# Fitting a nanobody to the loops and helices of a tautomerase

A binder at this site on a tautomerase from Pseudomonadota faces a mixed chemical problem. A glycine-containing loop exposes backbone groups that need hydrogen-bond partners once water is displaced. Nearby, an alanine-rich helix offers small nonpolar side chains, with lysines and arginines scattered around it. Here a 117-residue nanobody is varied one substitution at a time, and each mutant is compared with the working design, the best so far. All structures and outcomes are model-based predictions, untested by experiment.

Target sequence: MFKMMDCRVKPGNDNGRSTTSRERRMPEITVSMAEGRTDEQKAGMMRDITQALVKNLGVDADAVVIQINEAPLRHKMKGGKTFVERAAAAKK

Starting nanobody: EVQLVESGGGLVQPGGSLTLSCAASGFTDDILMMAWYRQAPGKKRELVAYILQNGSPYYMKSVKGRFTISRDNAKNSVYLQMNSLRAEDTAVYYCAASYFEYLDFYWGQGTLVTVSS

Predicted structure:
């Protein structure tokens, strides 16, 4: 395999964001969800998201940052009722 | 087909203990919430306790400190340890499960608990 020209030798983007250096530190992904899933399941999800970005966008896995924001059921609301209240009112 | 099968109901004297079990089958994804509800004669069905996939529990006020909910995720099973039973705990107890915190619940057939001298 012959050696291609290194992109670091030809910086083409100069809108104050070098595409070679700064793009390697994006992307950051935030997942908002209710509490209750296991740590193992959440870790598996974050790994799969990382791999999806590597495969489809060509980013370095080490550049992908993922954060989960969890809400307690008592702090999440739909239709004017917390999710605790919705569980209490559940019916067939 | 999804099924929830309760067991462990029976007759017990006041102050006694009983363990309810529920096995879930036919679920194609992980179950977020497993729960126990109860319905006494002439009363509305009420939530007794639920437990989330990570083991976080919730209890109605009247049973907190007396009942303990637990689950075994590998068996898709949920349990209710009922201690210090009182006559007002007499009810049909129903197992329930949901994939999500706000979507449809699946229900078991119920198991009768009678607390009587």
């Amino acid at each position: 395999m012959f050696k291609m020209m290194d992109c670091r030798v030809k910086p083409g983007n100069d809108n104050g964001r070098s595409t070679t250096s700064r793009e390697r530190r994006m992307p950051e992904i935030t997942v908002s969800m209710a509490e209750g899933r296991t740590d193992e399941q959440k870790a598996g999800m974050m790994r799969d998201i990382t791999q999806a970005l590597v495969k489809n966008l060509g980013v370095d896995a080490d550049a992908v940052v993922i954060q989960i924001n969890e809400a307690p059921l008592r702090h999440k609301m739909k239709g004017g009722k917390t999710f605790v209240e919705r569980a209490a009112a559940a019916k067939k | 087909e999804v099924q929830l099968v309760e067991s462990g109901g029976g007759l017990v004297q006041p102050g006694g203990s009983l363990t309810l079990s529920c096995a879930a089958s036919g679920f194609t994804d992980d179950i977020l919430m497993m729960a126990w509800y109860r319905q006494a004669p002439g009363k509305k069905r009420e939530l007794v306790a639920y437990i989330l996939q990570n083991g976080s529990p919730y209890y109605m006020k009247s049973v907190k400190g007396r009942f303990t909910i637990s689950r075994d995720n590998a068996k898709n099973s949920v349990y209710l340890q009922m201690n210090s039973l009182r006559a007002e705990d007499t009810a049909v107890y129903y197992c329930a499960a949901s994939y999500f915190e706000y979507l449809d619940f699946y229900w078991g057939q119920g198991t009768l608990v009678t607390v009587s001298s």

Numbering runs sequentially along each chain, without an antibody numbering scheme.

## CDR2 between the target's loop and helix

The first mutant is Gln53Tyr. The binder's Gln53 pairs its backbone with that of target Gly36, hydrogen-bonds to Arg37 and Gln41, and rests against Arg37 and Thr38. One would expect this mutant to bind about as tightly as the starting design, which stays in place. Tyrosine lies against target Thr38 and Gln41 without those hydrogen bonds, and binder Tyr99 and Glu101 also lose polar contacts. The contacts do not explain why this costs so little.

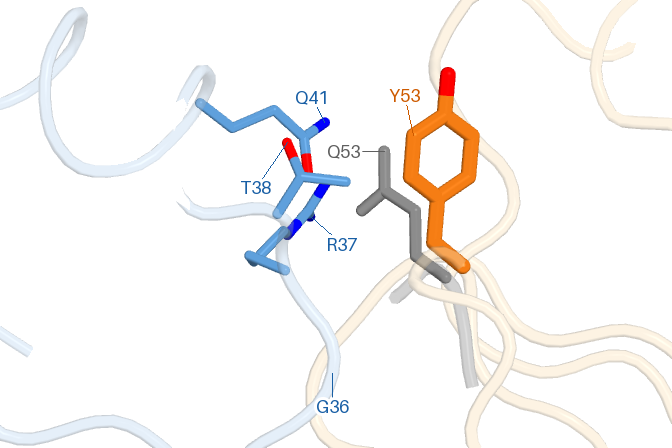
Gln53Tyr, with the old side chain in gray, the new one in orange, and target Gly36, Arg37, Thr38 and Gln41 in blue. Dashes in these pictures mark polar contacts in a single prediction; the text counts only contacts that most of the models share.

Tyr50Asn replaces a binder ring that spans target Leu73 and Ala87. With this substitution, predicted binding appears greatly diminished, and the mutant is set aside. It cannot be placed reliably on the target, so its contacts are unknown. A short polar amide probably cannot cover the nonpolar surface that the ring does.

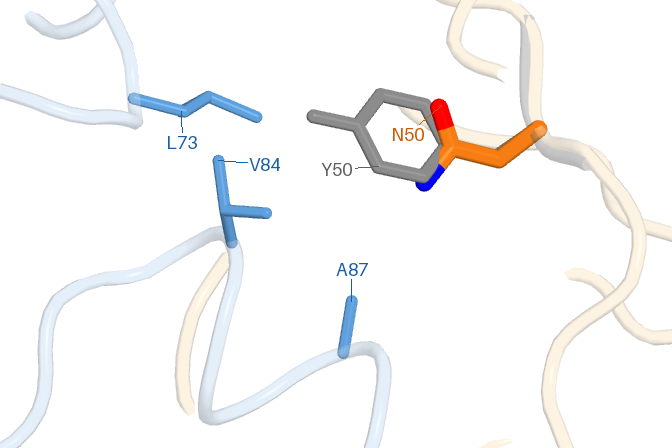
Tyr50Asn, laid onto the earlier design's pose, with target Leu73, Val84 and Ala87.

Leu52Tyr enlarges a binder side chain nestled among target Glu35, Gly36 and Leu73. Our model suggests that this hinders recognition of the target, so leucine stays. No dependable binding geometry emerges, but a rigid ring may simply be too large for the space.

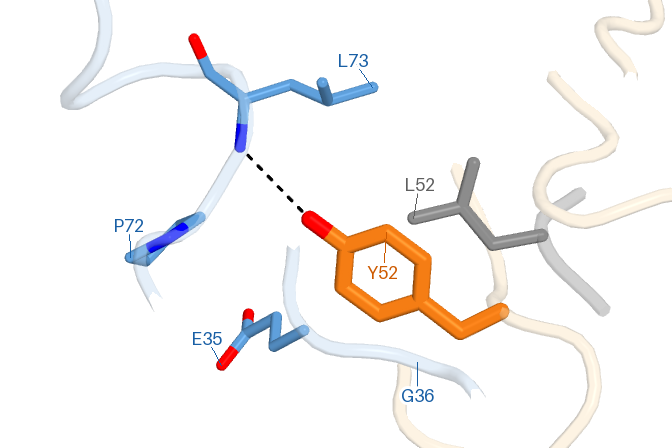
Leu52Tyr beside target Glu35, Gly36, Pro72 and Leu73.

Tyr50Asp puts a carboxylate where the binder's ring meets target Leu73 and Ala87. As a result, computed affinity decreases, and tyrosine is retained. The complex is again uncertain. Lost nonpolar coverage would account for both substitutions here, though not for aspartate being less damaging than asparagine.

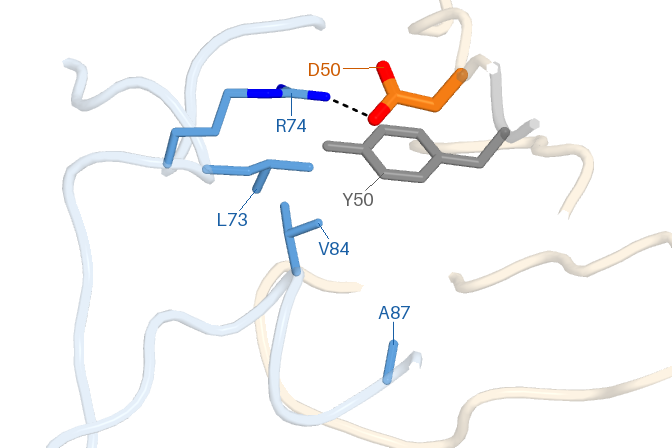
Tyr50Asp with target Leu73, Arg74, Val84 and Ala87.

## The flanks, at target Ala90 and Gln41

Phe105Pro alters a CDR3 residue that leans on target Ala90. One would expect the mutant to bind about as tightly as the working design, and it is not adopted. Proline still reaches Ala90, although binder Tyr50 loses touch with target Ala87. A small nonpolar ring seems sufficient against an alanine.

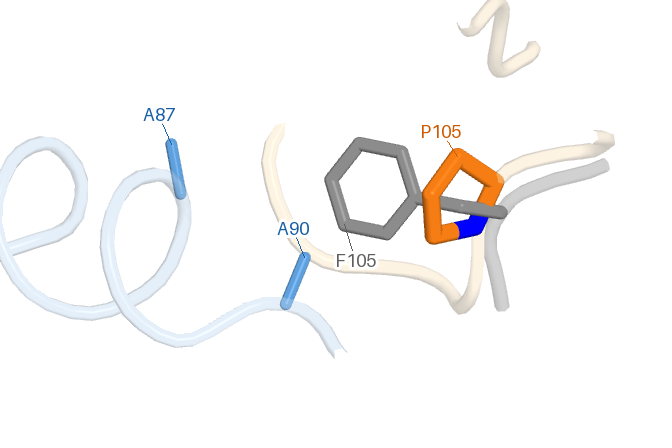
Phe105Pro near target Ala87 and Ala90.

In CDR1, Asp30Ser replaces a residue that hydrogen-bonds to target Gln41 and, through its backbone, to Arg37. With serine present, modelled binding appears enhanced, and this mutant becomes the working design. Serine hydrogen-bonds to the same partners, while packing lapses between binder Met33 and target Ala87, and between binder Gln53 and target Arg37. A neutral hydroxyl is easier to strip of water than a carboxylate, which may explain the gain.

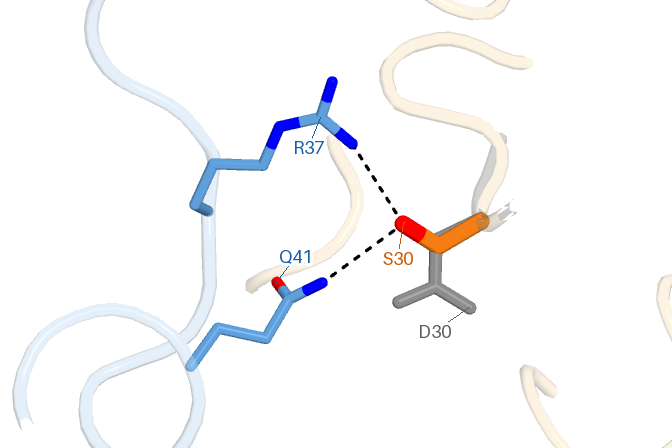
Asp30Ser with target Arg37 and Gln41.

## CDR1 and CDR2 around target Gly36 and Val84

Asn54Tyr changes a CDR2 residue that makes a backbone-to-backbone hydrogen bond with target Gly36 and sits against Gly36 and Thr38. Our model suggests that it severely hinders recognition, so asparagine remains. The mutant has no trustworthy placement. Backbone pairing requires a close approach, which a bulky ring could obstruct.

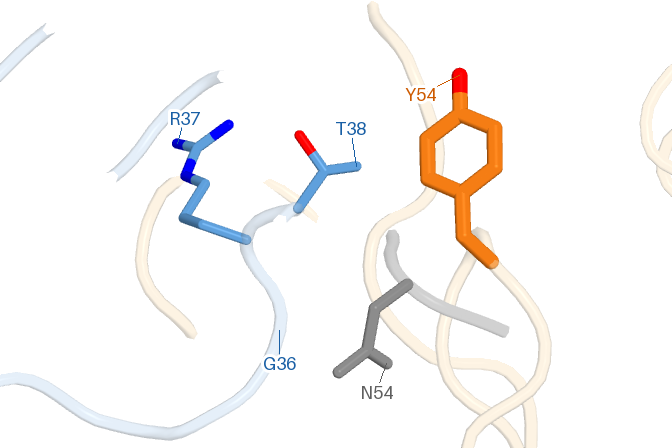
Asn54Tyr beside target Gly36, Arg37 and Thr38.

Tyr58Thr shortens a CDR2 side chain that touches target Val84. Predicted affinity roughly holds, and the working design is unchanged. Threonine makes no lasting contact with the target, and binder Tyr50 slips off target Ala87. The contact with Val84 therefore seems to contribute little.

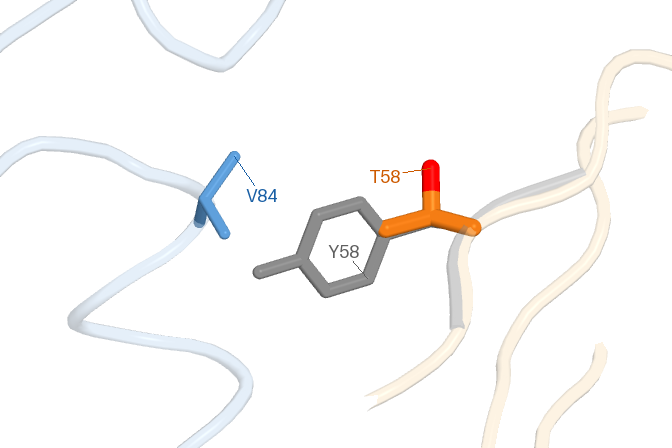
Tyr58Thr and target Val84.

Leu32Tyr places a ring where a CDR1 leucine lies against target Gly36 and Arg37. One would expect this mutant to bind more tightly, and the substitution is carried forward with Asp30Ser. Tyrosine preserves the packing and adds a hydrogen bond to the backbone of target Glu35. That bond plausibly outweighs the losses elsewhere: binder Ser30 no longer hydrogen-bonds to target Arg37, and binder Glu101 gives up its salt bridge to target Lys76.

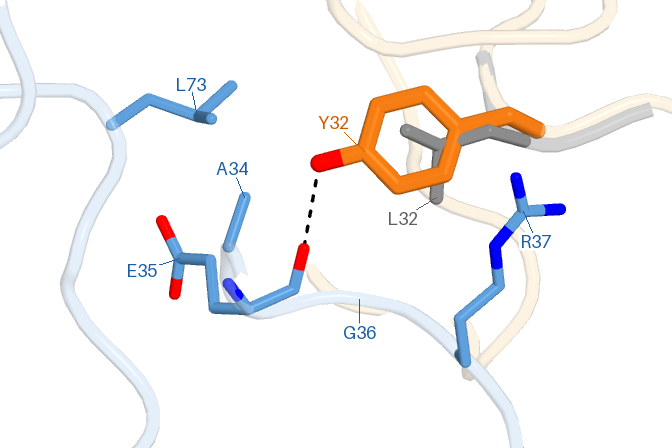
Leu32Tyr with target Ala34, Glu35, Gly36, Arg37 and Leu73.

Asn54Ile gives a branched, nonpolar side chain to the binder residue that pairs with and rests on target Gly36. In its presence, computed binding appears sharply diminished, and the mutant is dropped. Isoleucine keeps the backbone bond and touches target Gly36, Arg37 and Thr38, while binder Glu101 gains a salt bridge to Arg37. However, neighboring binder Gln53 loses its hydrogen bonds to Gly36 and Arg37. The added contacts may come at the price of a distorted CDR2.

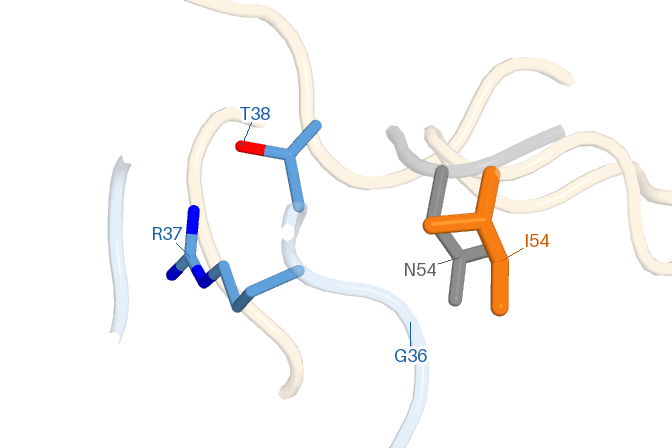
Asn54Ile beside target Gly36, Arg37 and Thr38.

Ser30His exchanges the binder serine that now hydrogen-bonds only to target Gln41. Our model suggests that recognition is essentially unaffected, so serine stays. Histidine packs against Gln41 instead, and binder Gln53 regains its packing with target Arg37. Farther away, binder Lys44 nears the like charge of target Lys91, and binder Leu103 and Trp107 lose contact with target Arg86 and Ala90, respectively. Since histidine does about as well, serine's earlier benefit probably owes more to removing the acid than to any particular bond.

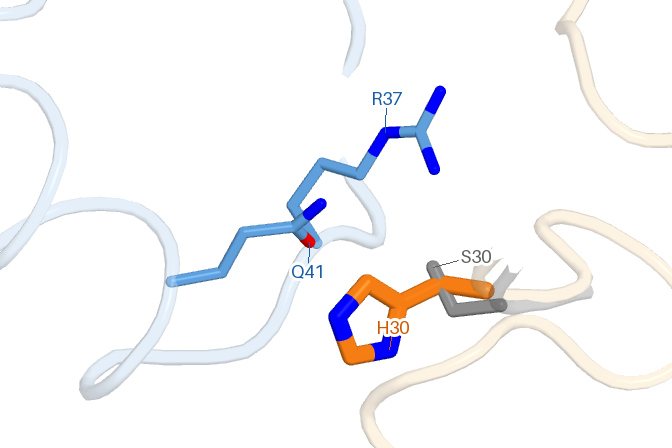
Ser30His with target Arg37 and Gln41.

Tyr58Leu swaps the binder ring on target Val84 for an aliphatic side chain. Modelled affinity holds about level, and tyrosine is kept. Leucine maintains the contact that threonine loses, yet the two fare alike, again suggesting a permissive position.

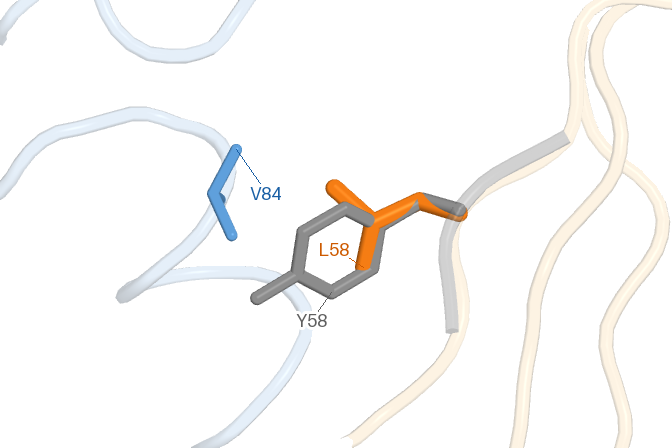
Tyr58Leu and target Val84.

Asn54Phe introduces a ring with no hydroxyl where the binder's asparagine pairs with target Gly36. One would expect this mutant to bind far more weakly, and it is discarded. Its position on the target is unresolved. Tyrosine, isoleucine and phenylalanine all share bulk and nonpolar surface, so this spot likely needs asparagine's compactness, its polarity, or its ease in adopting turn conformations.

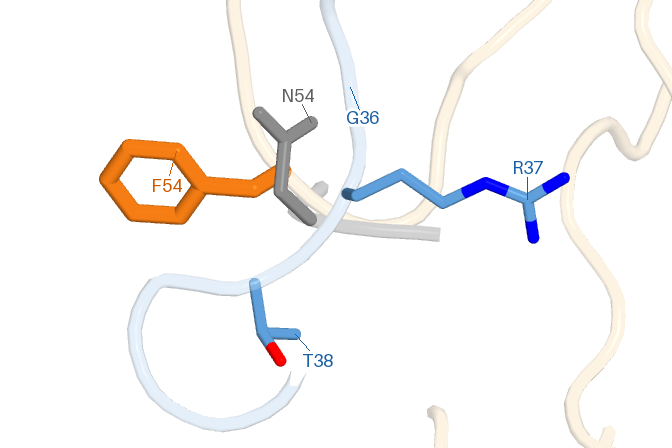
Asn54Phe beside target Gly36, Arg37 and Thr38.

## CDR3 and the target's basic residues

Phe100Asp replaces a binder ring that only grazes target Arg37. With aspartate there, predicted binding appears enhanced, and the substitution joins the working design. Aspartate is also scarcely in contact with Arg37, so no direct bond explains the result. Elsewhere, binder Glu101 recovers its salt bridge to target Lys76, and binder Gln53 and Tyr102 settle against target Arg37 and Lys78, respectively. Binder Leu103 and Trp107 part from target Arg86 and Ala90. A negative charge may suit these positive surroundings, or it may shift the loop.

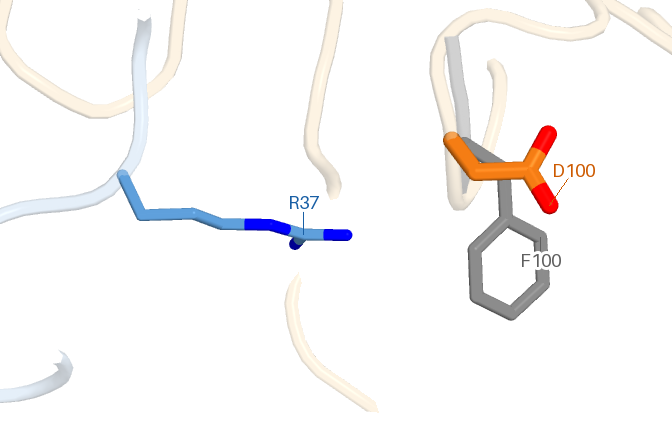
Phe100Asp and target Arg37.

Tyr102Asp adds another acid to CDR3, in place of a ring lying against target Lys78 and Phe83. Computed affinity stays about the same, and the mutant is not taken forward. Aspartate forms a salt bridge with Lys78 but gives up the packing, apparently an even trade.

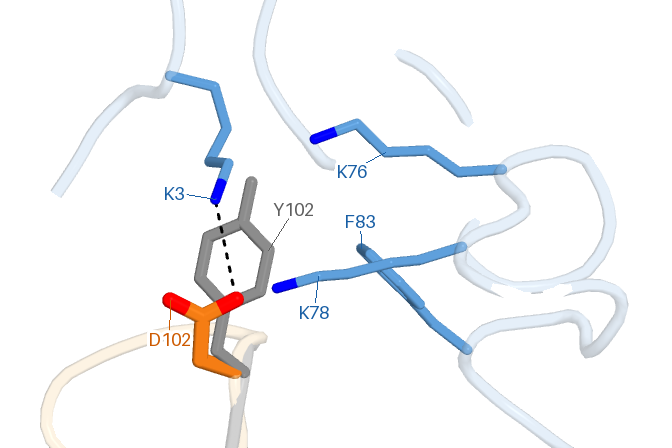
Tyr102Asp with target Lys3, Lys76, Lys78 and Phe83.

## The space between target Glu35 and Leu73

Leu52Ala trims the binder leucine that contacts target Glu35, Gly36 and Leu73. Our model suggests that this strongly hinders recognition, so leucine is retained. Alanine reaches only Gly36, and binder Gln53 loses its packing with target Arg37, although binder Glu101 gains some with target Lys76. Taken with Leu52Tyr, this points to a space that alanine underfills and tyrosine crowds.

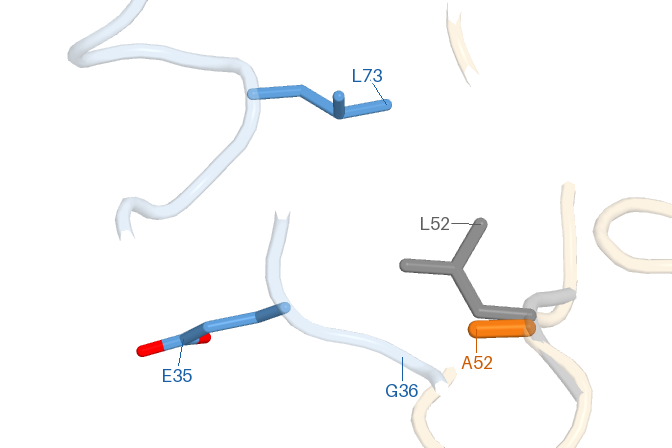
Leu52Ala among target Glu35, Gly36 and Leu73.

## The whole interface

The best design overall is Asp30Ser+Leu32Tyr+Phe100Asp. It is predicted to bind far better than the starting nanobody, and its interface is modelled with confidence.

Final sequence: EVQLVESGGGLVQPGGSLTLSCAASGFTDSIYMMAWYRQAPGKKRELVAYILQNGSPYYMKSVKGRFTISRDNAKNSVYLQMNSLRAEDTAVYYCAASYDEYLDFYWGQGTLVTVSS

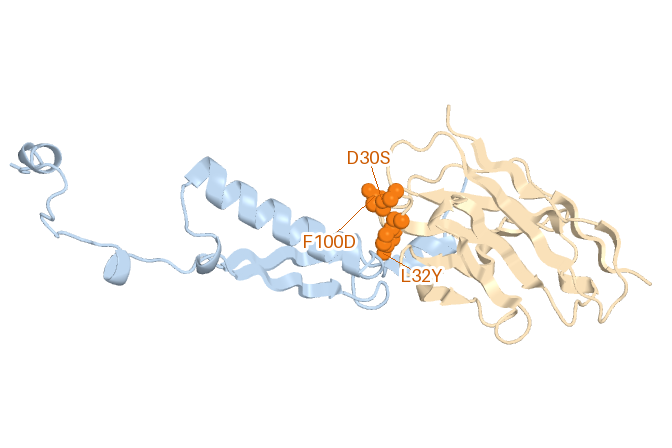
The final complex, with the target in pale blue, the binder in pale orange, and the side chains of Asp30Ser+Leu32Tyr+Phe100Asp as orange spheres.

The predictions favor a binder that fits closely along the target loop from Glu35 to Thr38. CDR2 appears to carry much of the interface, with a compact, polar Asn54 pairing with the target's backbone, a medium-sized nonpolar Leu52 beside it, and an aromatic Tyr50 covering target Leu73 and Ala87. In CDR1, they favor a tyrosine at position 32 that both packs and hydrogen-bonds, and serine or histidine over aspartate at 30. In CDR3, they prefer aspartate to phenylalanine at 100, near the target's positive charges.

Binder positions 53, 58, 102 and 105 tolerate the substitutions tried, with no clear predicted gain. The changes to avoid, on these predictions, are bulky or nonpolar side chains at 54, a much larger or smaller one at 52, and short polar ones at 50.